# Designing a minibinder against a 34 kDa membrane antigen

The target is the 34 kDa membrane antigen from Actinomycetes.

Target sequence: MSISLKKFGLTLAALALLGGMTACGGSTTNEKTSASPAASSALSSTEPTGGNDAGFREGDLGDEVFVGPLVVAGKFFQPVPMTGGGLDVANSSMHVEADIAAIENNGYGWGAGDFVPGLTVDYKFTGEDGSVAAEGQLMPMNASDGPHYGLNVPKLPAGVYKVEFTIHAPEGWMLHTDPETGVEKHEFWTEPLVATFEGFQWDPETTPWW

Starting binder: PRWRRMLREYYGLSERERAAFRYWLKKFLRRHGLRFEDLDEAVKAFLREFEDLGEEFMAFARRVYGLQ

Computed backbone of the complex, before any changes:
Amino acid sequence: MSISLKKFGLTLAALALLGGMTACGGSTTNEKTSASPAASSALSSTEPTGGNDAGFREGDLGDEVFVGPLVVAGKFFQPVPMTGGGLDVANSSMHVEADIAAIENNGYGWGAGDFVPGLTVDYKFTGEDGSVAAEGQLMPMNASDGPHYGLNVPKLPAGVYKVEFTIHAPEGWMLHTDPETGVEKHEFWTEPLVATFEGFQWDPETTPWW
Amino acid sequence: PRWRRMLREYYGLSERERAAFRYWLKKFLRRHGLRFEDLDEAVKAFLREFEDLGEEFMAFARRVYGLQ
Repeated sequence: MSISLKKFGLTLAALALLGGMTACGGSTTNEKTSASPAASSALSSTEPTGGNDAGFREGDLGDEVFVGPLVVAGKFFQPVPMTGGGLDVANSSMHVEADIAAIENNGYGWGAGDFVPGLTVDYKFTGEDGSVAAEGQLMPMNASDGPHYGLNVPKLPAGVYKVEFTIHAPEGWMLHTDPETGVEKHEFWTEPLVATFEGFQWDPETTPWW
Repeated sequence: PRWRRMLREYYGLSERERAAFRYWLKKFLRRHGLRFEDLDEAVKAFLREFEDLGEEFMAFARRVYGLQ
């Protein structure tokens, strides 16, 4: 089943203010239910499909951050199983993801809007008291909506966090320098690029999952 | 009308750039609880029906693609 834009005209701003609507009730029976576990934003038009595609919910860490040649979106959703290990679902608070793309005139030959592969991306959650609540290195991975850097994050108490992604230049990635096929920049950035999401409110008791 | 200008900006992108645009639009619309088919016609429908939300997304897209 698909829900086109023509069939739904709700504004998310009004529904976000209602954040407490419990039409779904969470994970009691998720067989073929059309009800979304999501709170206010899912009340507009999203129907659960029983998969991790059109039916799953993503939250934002904040507005997209433009840093150097990159744009970074920070997302979170329920912990998921992955190949290659990582923290298991039962011991995780969320799956955090960094969607990293290149901007126009980035100077490295990346296509504008394209996912940028080969980065080393560190993440850090800092509580209001300045303590580090979680940190690690995001891994490149594919989900049904495409590639990203992500990982399951350990259990975190409810609170307000600063989330930082520290983005190191690609190691061993080569650049053409000839006049015909070369790119504008002949070396990558030396200081890591930091995308910062301030004031992220983590509320596990009211965060709707699918 | 604003949606026609936005659509003109979209069609000013190359085919490759339009595909990346639709990828980001799908993610943007998901956070707003809206489904999106990966088609040019769906972009037009979105921009026409949701001009204010369309301007919000276009502000992001203009920064990504260096549009005027």

All structures and binding changes here are computational predictions, not measurements.

## R8A+F50Y

What happens if the binder takes R8A+F50Y? The pair is predicted to destabilize the complex. R8, in the binder's first helix, has no lasting contact, and F50, in a loop, only grazes the target's L10. The variant cannot be placed reliably, and those sparse contacts don't explain why.

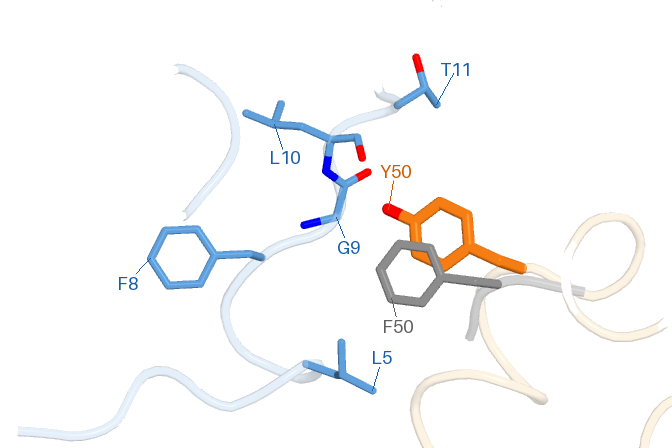
F50Y near target F8, L10 and T11, with the old side chain gray, the new one orange and target residues blue. Each close-up shows one of several predicted models, with close polar atoms joined by dashes; some don't hold up in repeat predictions, and the text doesn't count them.

## R4L+E17R+Y65F

How does R4L+E17R+Y65F fare? It is predicted to destabilize the complex. R4 has no steady partner, E17 sits near the like-charged target E104, and Y65 rests on target A112 and G113. Reversing the charge at 17 could relieve repulsion, but no dependable pose emerges to show it.

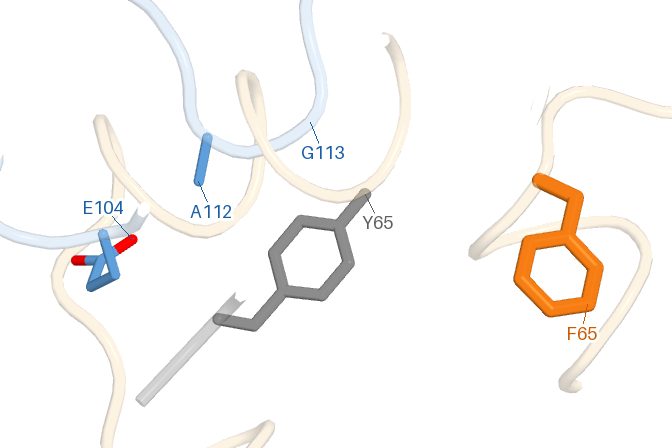
Y65F beside target E104, A112 and G113.

## R8A+K44Y

Does R8A+K44Y make a difference? Predicted stability is essentially unchanged, so the starting design stays. Position 8 remains out of contact. In the third helix, Y44 reaches target A38 as the binder shifts, a contact the lysine lacked, but with no net benefit.

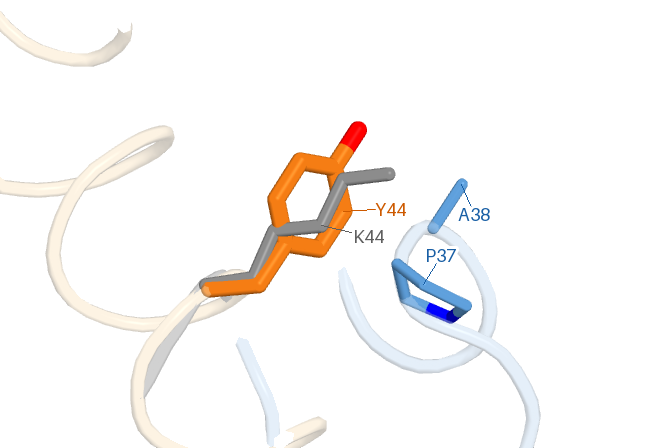
K44Y near target P37 and A38.

## K27L+R30K

What about K27L+R30K, both in the second helix? Together they are predicted to destabilize the complex. K27 forms salt bridges with target E97, D99 and D145, while R30 lies against target F56 and pairs with E58 and D145. The variant's pose is uncertain, but leucine cannot form salt bridges, so lost charge pairing is a plausible cause.

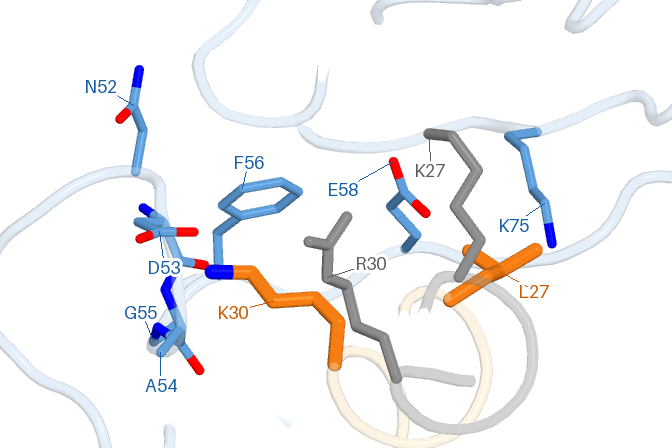
K27L and R30K near target F56, E58 and K75.

## Y23W+K44Y+F50Y

What comes of Y23W+K44Y+F50Y? The trio is predicted to stabilize the complex and becomes the best design so far. Where Y23 only brushed the surface, W23 presses against target D99 and hydrogen-bonds to the backbone of D145, work that suits a broad ring bearing an NH group. Y50 meets target L12, and Y44 has no steady partner.

In the shifted pose, binder K27 gains a salt bridge to target E58 and loses its packing on D99. The tryptophan is an appealing explanation, though its effect isn't isolated.

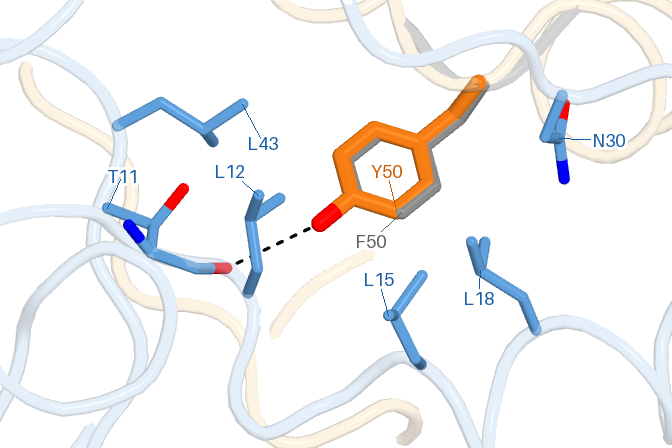
F50Y near target T11, L12 and L15.

## R31K+L53F

Where does R31K+L53F lead? It is predicted to destabilize the complex sharply, leaving no reliable pose. R31, in the second helix, bridges target D60 and E64, while L53 has no regular contact. Lysine keeps the charge but may lack the reach and forked tip to serve both acids. The bulkier F53 could also disturb the binder's fold.

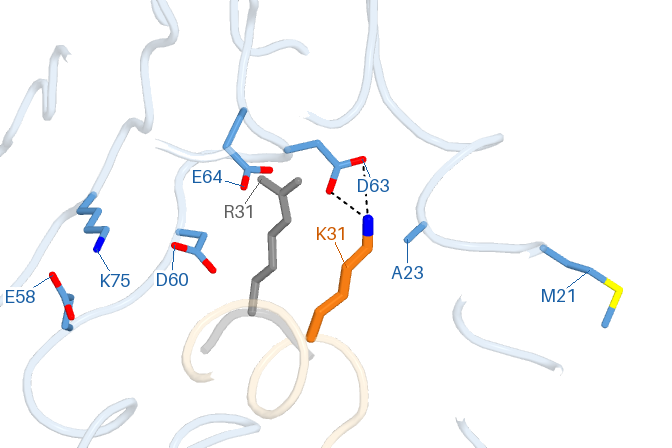
R31K among target E58, D60, E64 and K75.

## F36Q+E49Y

Does F36Q+E49Y move the prediction? The complex is predicted to be about as stable as before, and the pair is dropped. Q36 skims target A42 and L43, and Y49 settles on A39, where the old residues made little or no contact. The shifted binder also touches target L43, T46 and K75, so extra contacts need not improve a design.

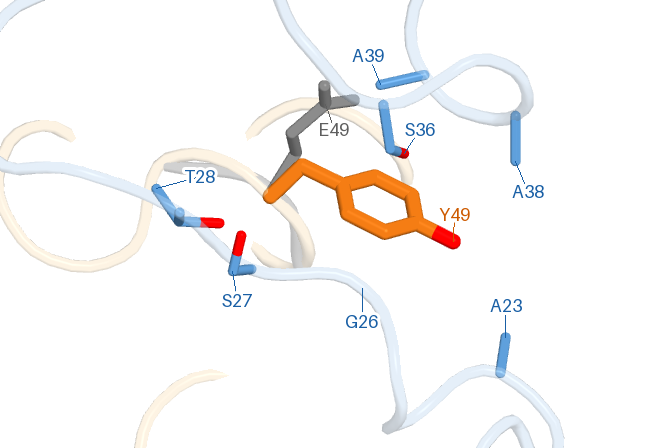
E49Y near target S36, A38 and A39.

## A45M+R63A

What follows from A45M+R63A? A large destabilization of the complex is predicted, with no trustworthy pose. A45 has no steady contact, but R63, in the fourth helix, lies against target F66. Alanine would remove the long side chain covering that ring, although crowding by the methionine could also matter.

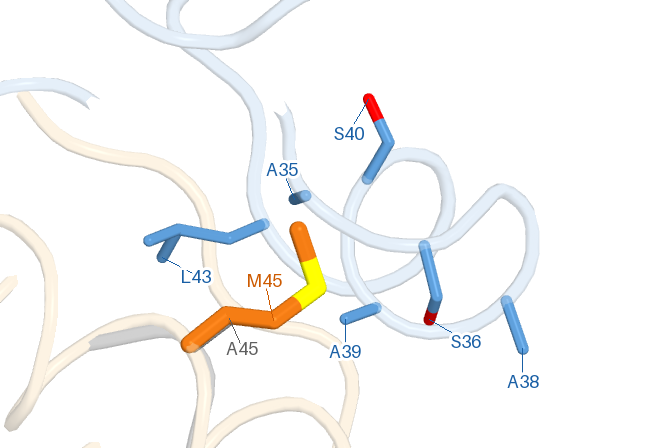
A45M near target A38, A39 and L43.

## R35K+Y65F

And R35K+Y65F? These substitutions are predicted to stabilize the complex, and both carry forward. Loop residue 35 trades a glancing touch on target D53 for packing against F8. F65 keeps the tyrosine's place on target A112 and G113, small nonpolar residues that offer a ring a flat resting place.

As the pose adjusts, binder F60 gains target V71, while binder R30 loses its salt bridge to target D145. Better nonpolar packing may outweigh that loss.

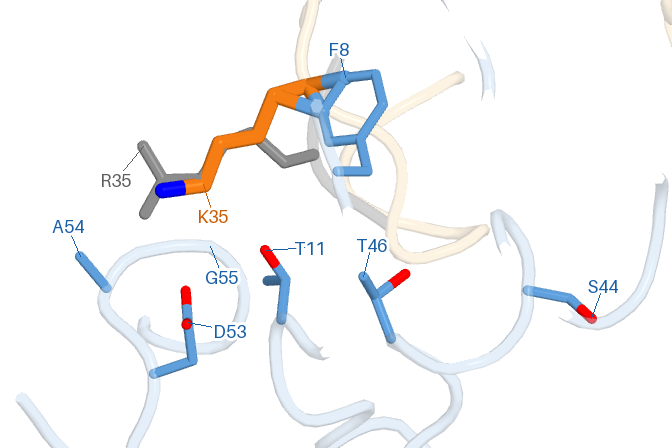
R35K near target F8, D53 and A54.

## R8A+L39N

What does R8A+L39N do? It is predicted to stabilize the complex, giving a new best design so far. Neither position holds a target contact before or after, but the binder shifts and its W24 gains packing against target D99. The benefit is presumably indirect.

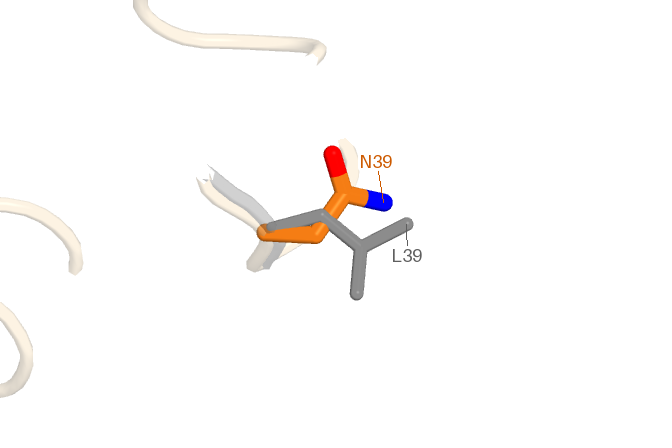
L39N, with no target residue close enough to be drawn.

## R18I+F60H+F65W

How does the binder respond to R18I+F60H+F65W? The set is predicted to destabilize the complex severely, and its pose is unresolved. R18 has no steady partner, but F60 covers target E64, F66 and V71, and F65 covers A112 and G113. Histidine may be too polar for the first patch, or tryptophan too large for the second.

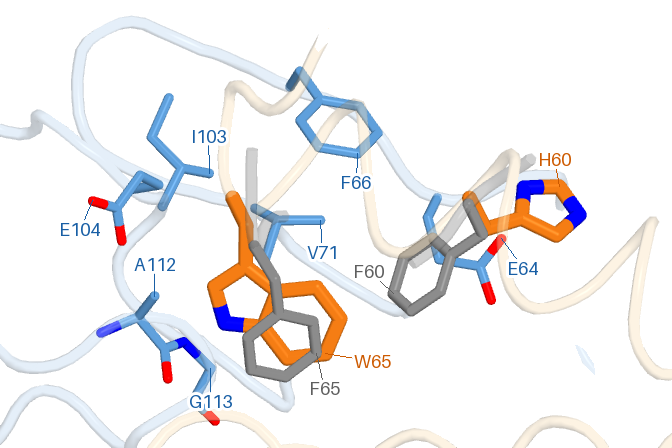
F60H and F65W near target E64, F66, V71, A112 and G113.

## Y11H+A20G+R30K

What is the effect of Y11H+A20G+R30K? The prediction is a destabilized complex. Position 11 stays out of contact, and K30 engages target E58 and the backbone of F56. However, G20 gives up alanine's contact with target G113, and binder K27 loses its salt bridge to target D99. Those losses, or glycine's tendency to loosen a helix, could be responsible.

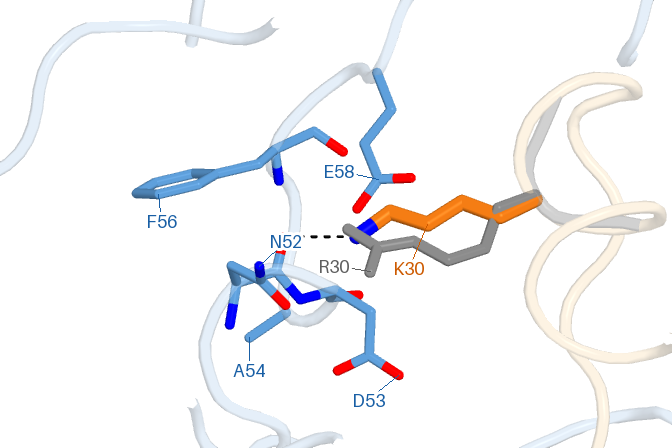
R30K beside target F56 and E58.

## Y44S+F65Y

How about Y44S+F65Y? The pair is predicted to destabilize the complex. Neither residue at 44 holds a contact. The restored Y65 touches target A112 but no longer G113, and binder F60 slips off target V71. That contact arrived with R35K+Y65F, suggesting that phenylalanine at 65 helps seat the fourth helix.

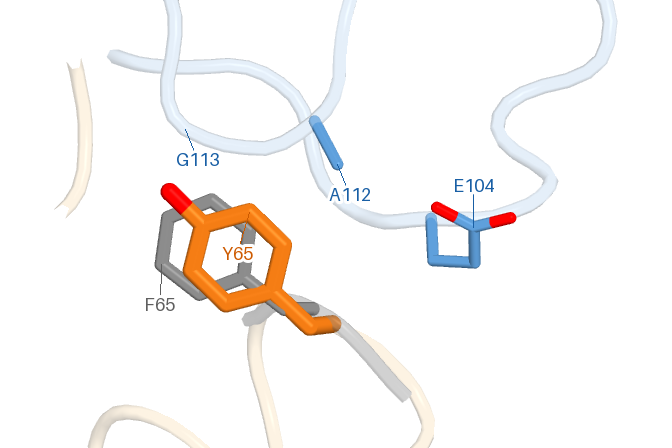
F65Y beside target E104, A112 and G113.

## K26R+E41F

Does K26R+E41F change anything? Predicted stability holds roughly level, so neither is kept. R26 forms a salt bridge with target D53 that the lysine lacked, while position 41 remains without a partner. A bridge that water can compete for may be worth little.

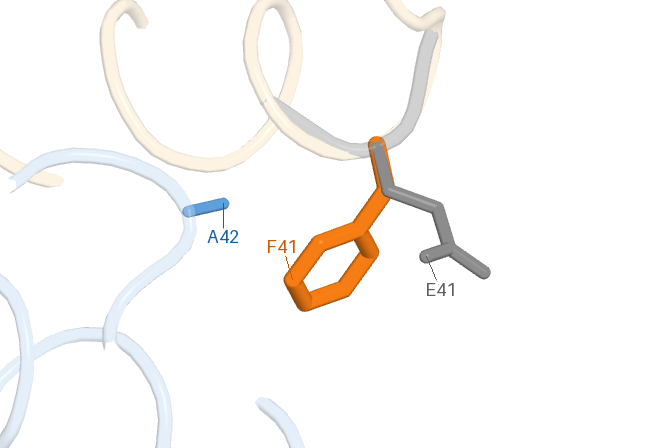
E41F near target A42.

## L34F+F65N

What happens with L34F+F65N? It is predicted to destabilize the complex strongly. Loop residue 34 gains a contact with target F8, but N65 merely brushes target E104 and A112. A small polar amide probably cannot replace a ring lying across target A112 and G113.

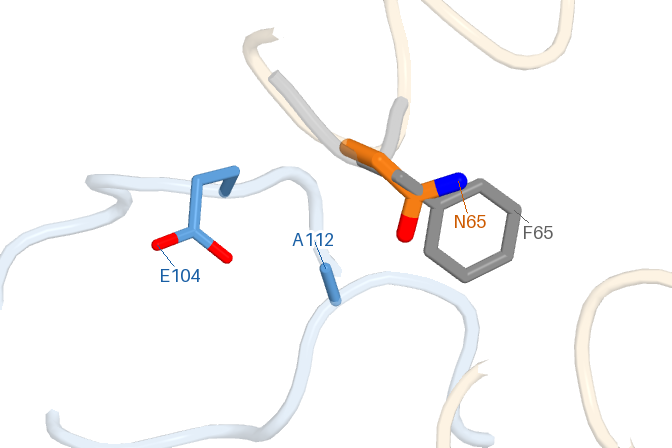
F65N near target E104 and A112.

## R31Q+F60L

How does R31Q+F60L compare? Destabilization of the complex is predicted. Q31 hydrogen-bonds to target D60 and K75, escaping arginine's repulsion with K75 but giving up the salt bridges to D60 and E64. L60 keeps target E64 and F66 but misses V71. Binder W24 picks up V71 and binder F46 reaches target L43, apparently without making up the difference.

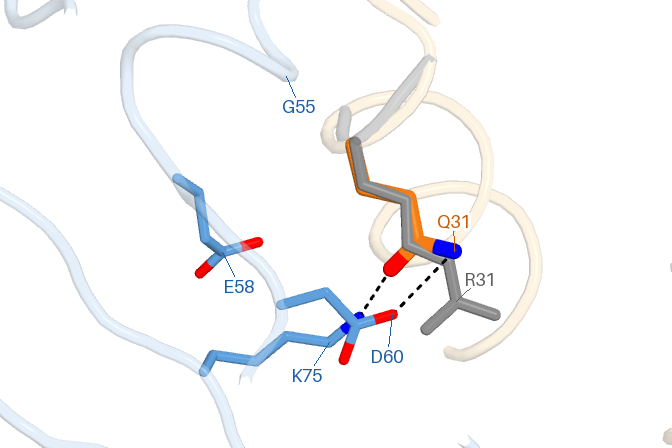
R31Q near target E58, D60 and K75.

## K27I+E41W

What results from K27I+E41W? The pair is predicted to destabilize the complex greatly. K27 pairs with target E58, E97, D99 and D145, whereas I27 only leans on target K75. Position 41 still has no steady contact. As with leucine earlier, the likely cost is an acidic cluster left without its positive partner.

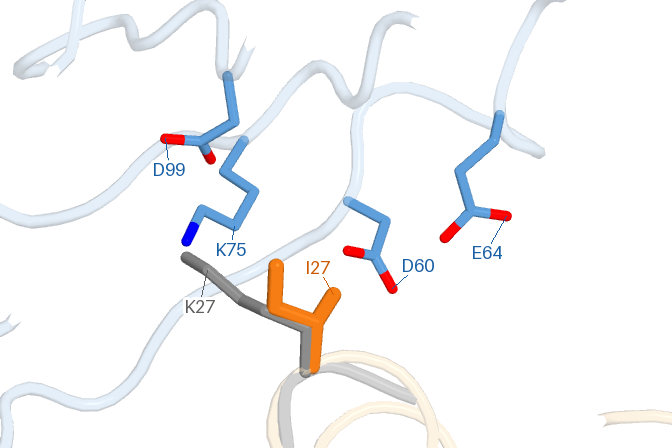
K27I near target D60, E64, K75 and D99.

## E17G+R30Q

What does E17G+R30Q bring? Little change in stability is predicted, and the pair is not kept. G17 removes the repulsion with target E104, while Q30 loosens the contact with target E58. The effects may cancel, but the binder adopts a different pose, making that reading uncertain.

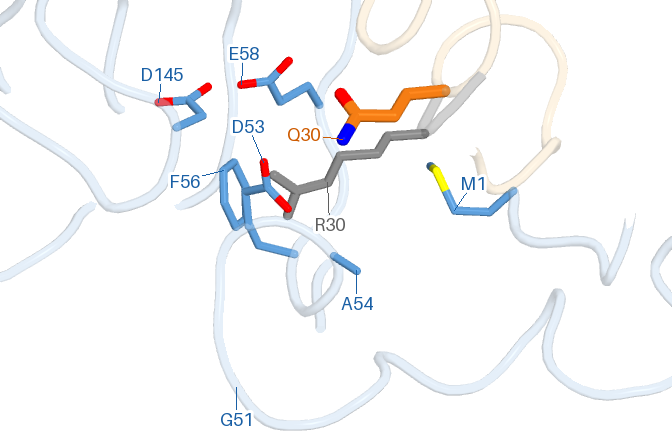
R30Q near target F56, E58 and D145.

## The overall best design

The best design combines R8A+Y23W+R35K+L39N+K44Y+F50Y+Y65F. It is predicted to form a far more stable complex than the starting binder, with a confidently modelled interface.

Final binder: PRWRRMLAEYYGLSERERAAFRWWLKKFLRRHGLKFEDNDEAVYAFLREYEDLGEEFMAFARRVFGLQ

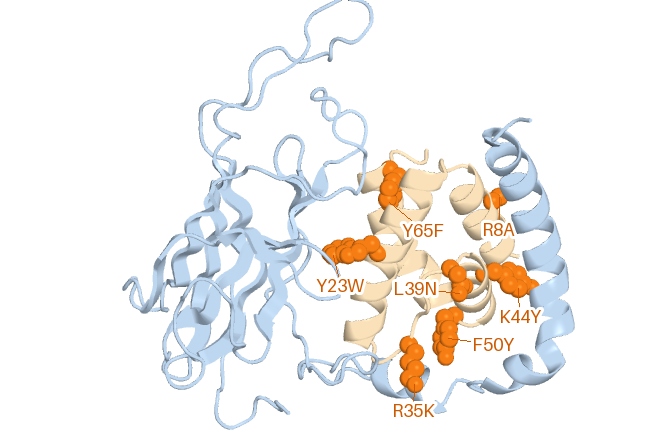
The whole final complex, with the target pale blue, the binder pale orange and side chains that differ from the start as orange spheres.

## What this target wants from a binder

The predictions favor positive charge on the binder's second helix: lysine at 27 for target E58, E97, D99 and D145, and arginine at 31 for target D60 and E64. Binder R16 also pairs with target D114, though it was never varied. The needs of position 30 are less clear.

Nearby, they favor tryptophan at 23 against target D99 and D145, and alanine at 20 against target G113. Binder W24, also never varied, covers target A73, D99 and A101 and hydrogen-bonds to the G113 backbone.

On the fourth helix, they favor phenylalanine at 60 over target F66 and V71, arginine at 63 against F66, and phenylalanine at 65 over target A112 and G113. Binder V64 adds packing on target F66 and a backbone hydrogen bond to E104.

Since substitutions came in groups, individual preferences remain inferences. The predictions argue against nonpolar residues at 27, replacing R31, trimming A20 or R63, and polar or resized side chains at 60 and 65. New contacts outside this core do not reliably help.